The target is a Sel1 repeat family protein from Mesosutterella multiformis, or possibly one domain of it: MNGKLGDEMKKDGIPFLEKAAEANDPYGTLNFGLAYLSGTVIALDREKGKALVKKAADLGSDDAASMLESLA

The starting binder is an antibody Fv: VH: QVQLQESGPGLVKPSETLSLTCTVSGGSIESSYRSWIRQPPGKGLEWIGYIDNSGSTNYNPSLKSRVTISVDTSKKQFSLKLSSVTAADTAVYYCARDLNLFANPLISIWGQGTMVTVSS VL: QSALTQPASVSGSPGQSITISCTGTSSDVEDLDFVSWYQQHPGKAPKFMIYDPPDGTSGVSNRFSGSKSGNTASLTISGLQAEDEADYYCSSRDGDVPFAFGGGTKLTVL

Structure prediction before any mutation:
């Protein structure tokens, strides 16, 4: 496994995360939010990223809930 | 809230198999990668391996020949077996949830940890 | 054996800023794209702190920030407080190893 997924391959994963978020999948919604917060594959967008992490928590992601407690 | 709890024998004899179970409560076992991590007393963290959402495993190369990670979704459990243990395997063992964003580790939730001592 | 190198210890006084580094052994910069940081207080399990990098510009209350330059990621703690005294670990993919932790850094608040 090449740990260096090219930027193009990582960007190819973004549509899957977006579709998962649109389908209200908690895992995909969280990961989409984290992609925005990291700013390494897609442009950094803190407000959108935080909103997606909160949405994932509302959808039942305990991972997201735990992260919101840590960020407080 | 999801909680992870390790269980298994705290004392294992050399050359035997260390066997631990992680029980997931309050949430889904299938929403993240299932990882095992250990920490020898007074030392750093060492990743052991994970089992991903498709059931495929990936192990630390230094341990790969001795490690088996498996999942039982009906019991909301996943397990670690580490064969042929020595004193070097004495550690606190953690089960964990790993989001694995873009193939990079991100441990979102850790178990409490369980001490396993390998002693003759 | 850790593929990520961290200093064994760092120290600072209350109110100061300190930085903890995490350097990969590979020459490939992309191996550290998504560095995660964990805090561990004595006797407790580690916990996730940040996913590189958080918003530091508006964060009067956000004292932890991550950054990356080349093959080195950094965790900066500003406004150092006594409760920040803990062990800190980084994690990332490093080359063909899908999951590596740094060796850990003990932060002492003087």

The site is a largely helical surface of the target. At the start, heavy-chain CDR-H3 lies against a hydrophobic patch that includes target Ile14, Leu17, Leu30, Leu34 and Ala35, while heavy-chain Arg97 forms a salt bridge with target Asp63. The light-chain framework meets target Ser38 and Met67. Residues are numbered sequentially along each chain, not by an antibody scheme. All structures and effects on binding described here are computed, and none has been checked by experiment.

The first candidate carries light-chain P54S, which is predicted to be advantageous. The proline in CDR-L2 only grazes target Arg46, whereas the serine hydrogen-bonds to the backbone of target Ser38 through both its main chain and its side chain. Proline has neither an amide hydrogen nor a hydroxyl, so supplying these donors may explain the gain, although the pose also shifts and adds contacts elsewhere. This candidate becomes the working design.

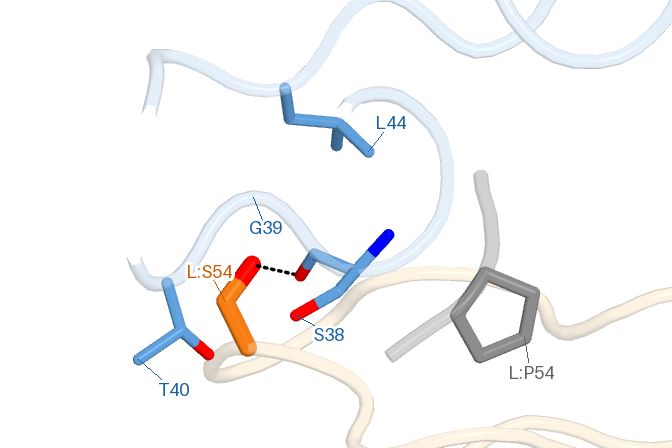
Light-chain P54S near target Ser38, Gly39, Thr40 and Leu44, with the old binder laid onto the new pose, the old side chain gray, the new one orange and target residues blue. The close-ups each come from a single predicted structure, whose polar contacts are dashed; the description keeps to bonds found in a majority of the models.

Light-chain S58T is predicted to be tolerated, with no clear change. The serine sits at the fringe of target Leu37 and Arg46, and the threonine makes a hydrogen bond to that arginine. Such a bond may do little more than replace one to water. The working design keeps serine.

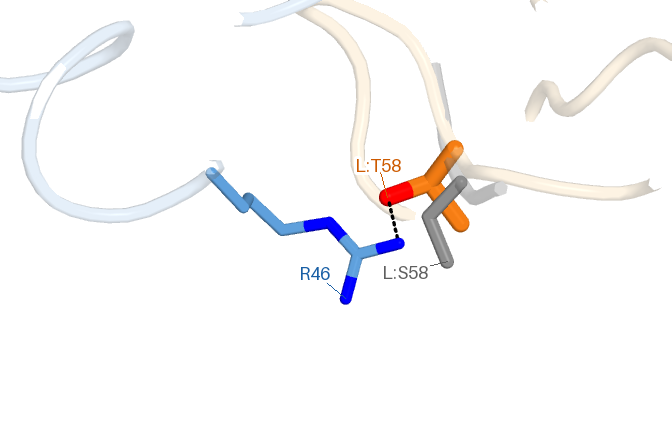
Light-chain S58T beside target Arg46.

Heavy-chain L99F brings a large predicted loss and is discarded. The leucine in CDR-H3 rests against target Asp63, but with phenylalanine the complex cannot be modelled reliably. The larger nonpolar ring may fit poorly beside the acidic side chain, though there are no dependable contacts to confirm this.

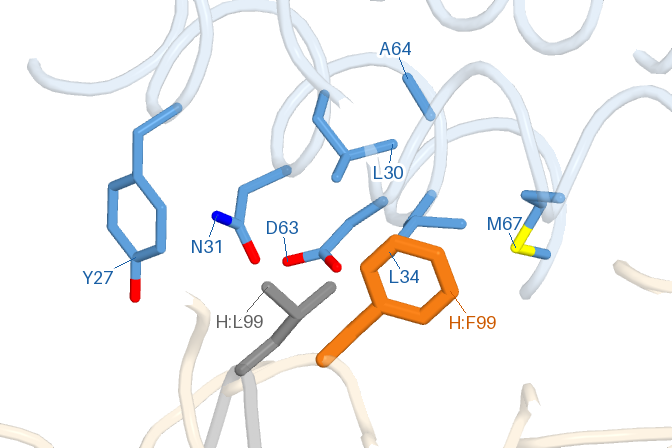
Heavy-chain L99F among target residues including Tyr27, Leu30, Asn31 and Asp63.

With heavy-chain L106H, predicted affinity is far lower. The leucine makes a hydrophobic contact with target Met67, while the histidine variant has no trustworthy placement on the target. A polar imidazole is plausibly a poor substitute in this nonpolar contact, and the leucine stays.

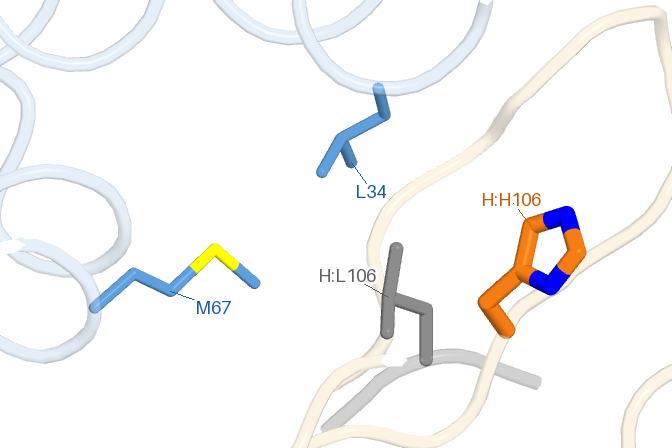
Heavy-chain L106H with target Leu34 and Met67.

Light-chain P53Q makes the modelled interaction stronger. Where proline only brushes target Ser38, glutamine lies against target Ser38 and Leu44 and hydrogen-bonds to the backbone of the former. Its own main chain bonds to target Arg46 and to the backbone of target Leu37. This edge of the site offers backbone polar groups, which a proline-free loop with a long amide side chain seems well suited to engage. The mutation joins the working design.

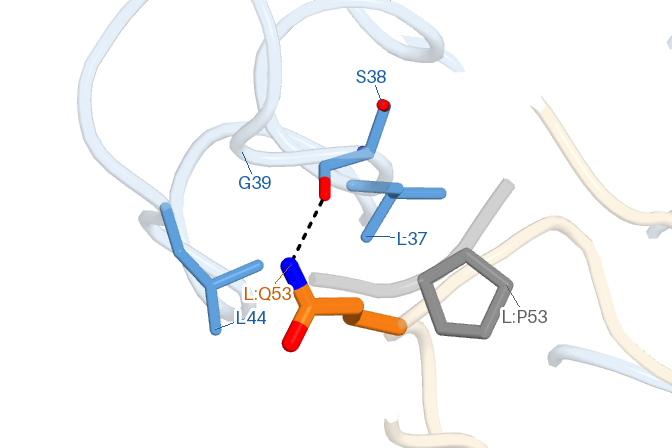
Light-chain P53Q with target Leu37, Ser38, Gly39 and Leu44.

Together, light-chain D52N and G56I are predicted to be severely damaging. The aspartate hydrogen-bonds to target Ser38 and Thr40, whereas the asparagine bonds to the backbone of target Leu37. The glycine's main-chain bond to target Lys50 disappears, and the isoleucine finds no lasting partner. The pose shifts, and light-chain Asp33 loses its salt bridge to target Lys10. Either the missing charge or the bulkier, less flexible loop could be responsible, and neither mutation is kept.

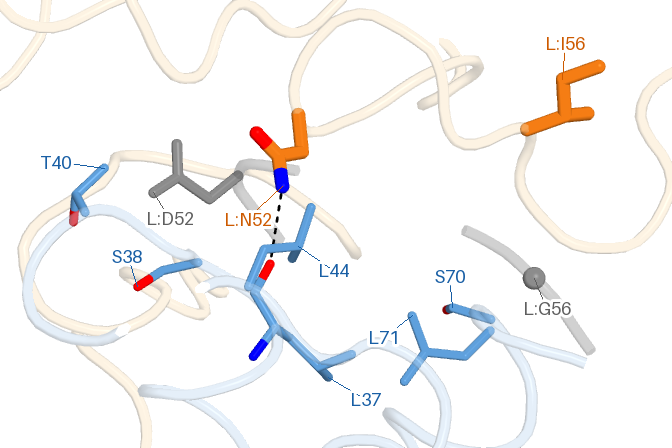
Light-chain D52N and G56I with target residues including Leu37, Ser38, Thr40 and Leu71.

A large predicted loss follows light-chain Q53I. The glutamine's hydrogen bonds to target Leu37, Ser38 and Arg46 give way to glancing contact with target Ser38 and Thr40 in an altered pose. Isoleucine has no side-chain donor, and its branching near the main chain may also disturb the loop. Glutamine is retained.

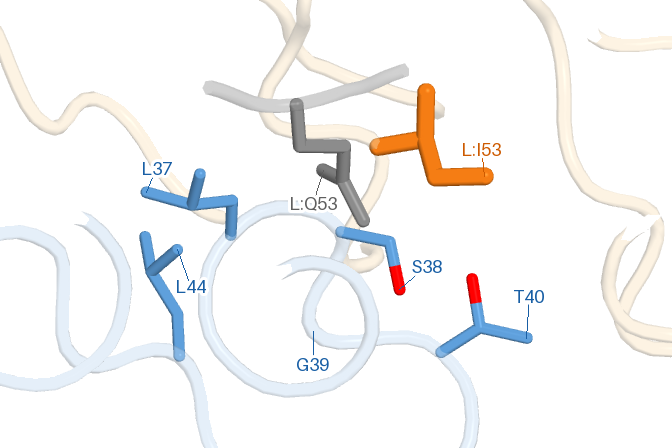
Light-chain Q53I with target Leu37, Ser38, Gly39, Thr40 and Leu44.

The candidate combining heavy-chain L99H and L101F has higher predicted affinity. At position 99, leucine contacts only target Asp63 in the working design. Histidine also reaches target Tyr27 and Leu30 and hydrogen-bonds to target Asn31 and Asp63, so its polar ring appears to suit this mixed surface. At position 101, phenylalanine keeps the leucine's contacts with target Asn31 and Leu34 and extends to target Leu17 and Ala35. This comparison alone cannot divide the credit, and both mutations are carried forward.

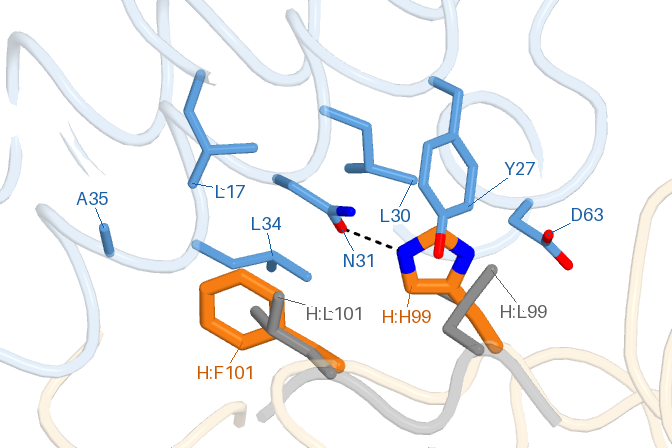
Heavy-chain L99H and L101F with target residues including Leu17, Tyr27, Asn31, Leu34 and Asp63.

With light-chain S54I, the modelled interaction gets much weaker. The serine now sits against target Leu37, and isoleucine adds target Lys50 and Leu71. Elsewhere, however, light-chain Phe48 loses target Leu71, and light-chain Ser61 loses its bond to the backbone of target Ser70. The added bulk may make its own contacts at the expense of its neighbours' fit, and it is not adopted.

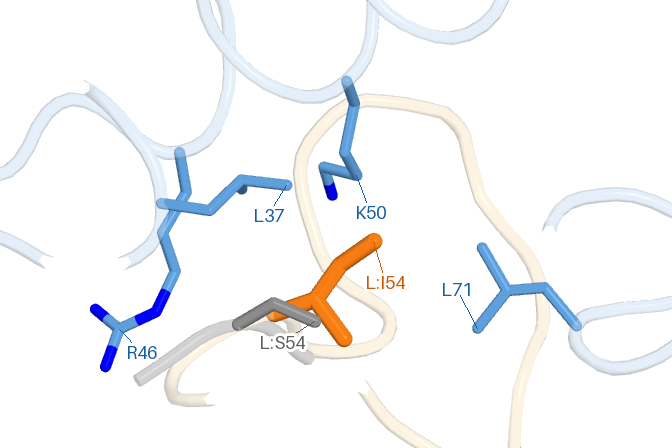
Light-chain S54I with target Leu37, Arg46, Lys50 and Leu71.

Heavy-chain I29M gives a predicted gain and enters the working design. Neither residue at this CDR-H1 position is in steady contact with the target, so direct contacts do not explain the result. In CDR-H3, the main chain of heavy-chain Asn100 gains a hydrogen bond to target Tyr27, and heavy-chain Phe102 replaces its neighbour Phe101 against target Leu17. An indirect effect on loop position is possible.

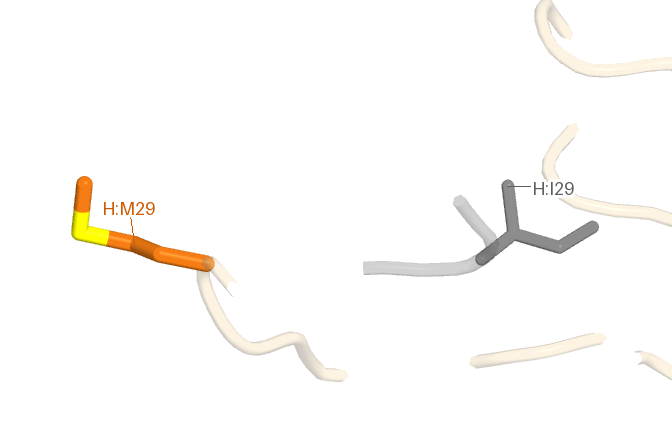
Heavy-chain I29M, with the old binder laid onto the new pose and no target residue near enough to draw.

Light-chain D55E leaves predicted affinity about level. The aspartate pairs with target Lys50 but lies near the like charge of target Glu47. Glutamate avoids that proximity and pairs with target Arg46 instead, while light-chain Gly56 loses its bond to target Lys50. These changes appear to cancel, and the aspartate remains.

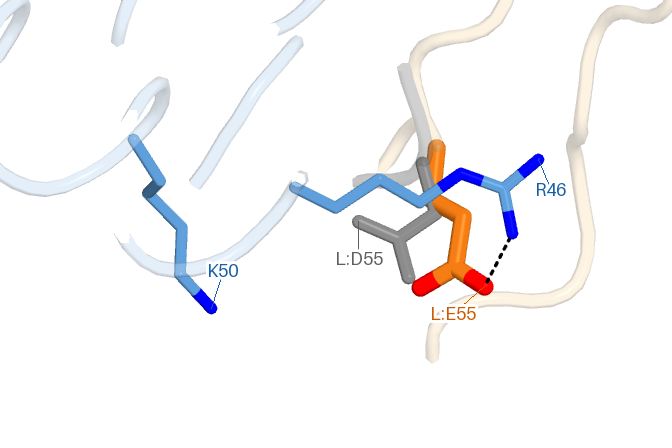
Light-chain D55E with target Arg46 and Lys50.

Light-chain E30G is predicted to be neutral. Neither glutamate nor glycine at this CDR-L1 position holds a contact with the target. New contacts elsewhere, including a hydrogen bond from light-chain Lys68 to target Thr40, bring no evident benefit, and the working design is unchanged.

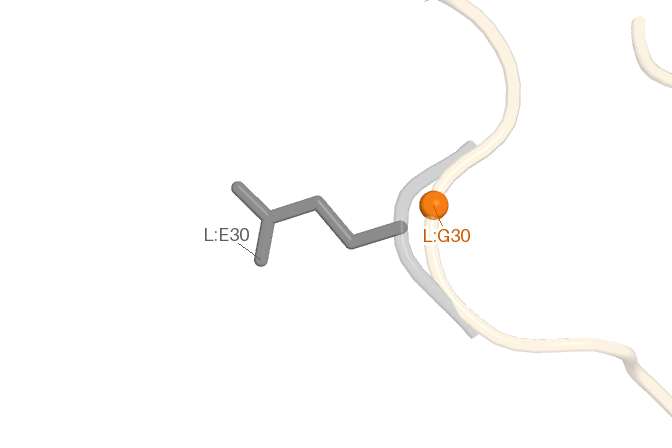
Light-chain E30G, with no target residue near enough to draw.

Pairing heavy-chain H99T with F101N lowers predicted affinity sharply. Threonine still touches target Asp63 but lacks the histidine's hydrogen bonds and its contacts with target Tyr27, Leu30 and Met67. Asparagine scarcely reaches target Asn31 and gives up the phenylalanine's contacts with target Leu34 and Ala35. Both smaller residues probably leave the site underfilled, although their separate costs are unknown. The pair is rejected.

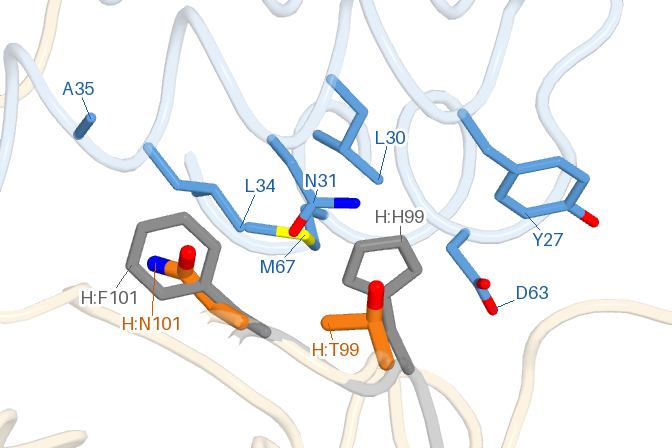
Heavy-chain H99T and F101N with target residues including Tyr27, Asn31, Leu34, Asp63 and Met67.

Light-chain Q53V is predicted to be damaging and is set aside. In a shifted pose, valine lies against target Ser38 and Leu44 and keeps the main-chain bond to target Arg46. It lacks the glutamine's bonds to the backbone of target Leu37 and Ser38. As with isoleucine, a branched nonpolar side chain seems unable to make up for them.

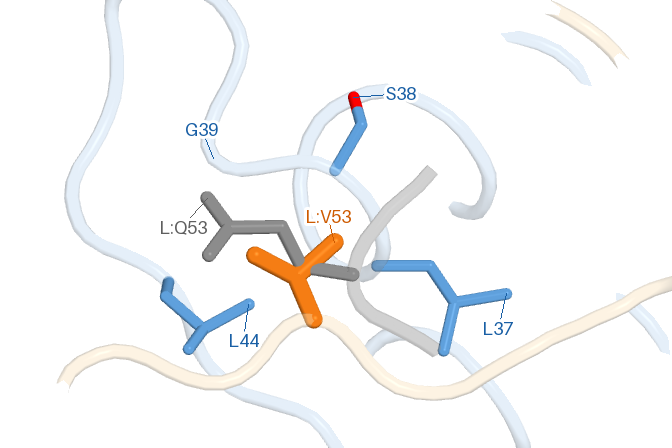
Light-chain Q53V with target Leu37, Ser38, Gly39 and Leu44.

The reversion heavy-chain F101L is predicted to be tolerated, with little difference either way. Leucine preserves contact with target Asn31 and Leu34 and gives up target Ala35. Because the aromatic ring appears dispensable here, the earlier paired gain probably comes mainly from heavy-chain His99. The working design keeps phenylalanine.

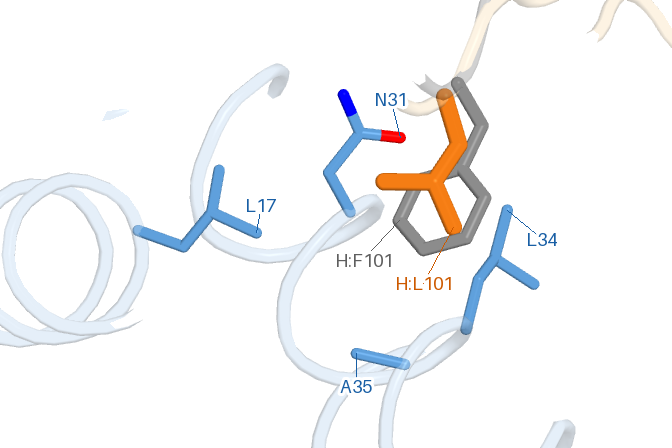
Heavy-chain F101L with target Leu17, Asn31, Leu34 and Ala35.

Light-chain F34Y and S54L together produce a large predicted loss and are not retained. Tyrosine keeps the phenylalanine's contacts with target Lys10 and Ser38 but trades target Val41 for Thr40. Leucine reaches beyond target Leu37 to Lys50 and Leu71, just as isoleucine does. Light-chain Asp33 loses its salt bridge to target Lys10, and light-chain Asp52 its hydrogen bond to target Ser38. The resemblance to S54I suggests that bulk at light-chain position 54 is again a problem, but the tyrosine may contribute.

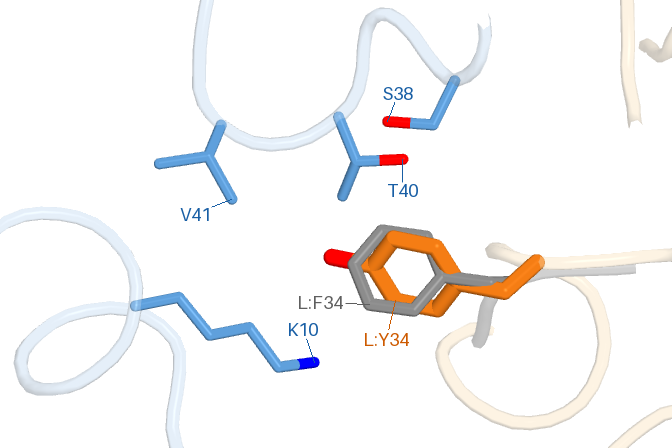
Light-chain F34Y with target Lys10, Ser38, Thr40 and Val41.

The best design overall carries heavy-chain I29M, L99H and L101F with light-chain P53Q and P54S. Its predicted affinity is far higher than that of the starting binder, and its interface is modelled with confidence.

Its sequence is: VH: QVQLQESGPGLVKPSETLSLTCTVSGGSMESSYRSWIRQPPGKGLEWIGYIDNSGSTNYNPSLKSRVTISVDTSKKQFSLKLSSVTAADTAVYYCARDHNFFANPLISIWGQGTMVTVSS VL: QSALTQPASVSGSPGQSITISCTGTSSDVEDLDFVSWYQQHPGKAPKFMIYDQSDGTSGVSNRFSGSKSGNTASLTISGLQAEDEADYYCSSRDGDVPFAFGGGTKLTVL

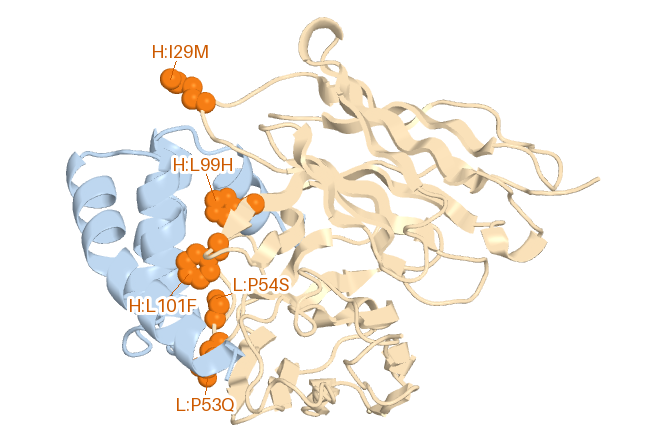
The whole final complex, with the target pale blue, the binder pale orange and the side chains that differ from the start as orange spheres.

Against this target, the predictions favor an interface carried by CDR-H3 and CDR-L2. In CDR-H3, they favor heavy-chain His99, which can both pack and hydrogen-bond between target Asn31 and Asp63, alongside the salt bridge from heavy-chain Arg97. Hydrophobic side chains cover the adjoining surface: phenylalanine or leucine at heavy-chain position 101 on target Leu34, heavy-chain Phe102 on target Ile14 and Leu17, and heavy-chain Leu106 on target Met67. Heavy-chain Met29 is also favored, apparently indirectly.

In CDR-L2, the predictions favor light-chain Gln53 for hydrogen bonding to the backbone of target Leu37 and Ser38, followed by a small serine at position 54 and either acidic residue at 55. They disfavor proline at light-chain positions 53 and 54, branched nonpolar residues at 53 and bulky aliphatic ones at 54, as well as phenylalanine at heavy-chain position 99 and histidine at 106. They also argue against replacing light-chain Asp52 and Gly56 together, or placing small polar residues at both heavy-chain positions 99 and 101.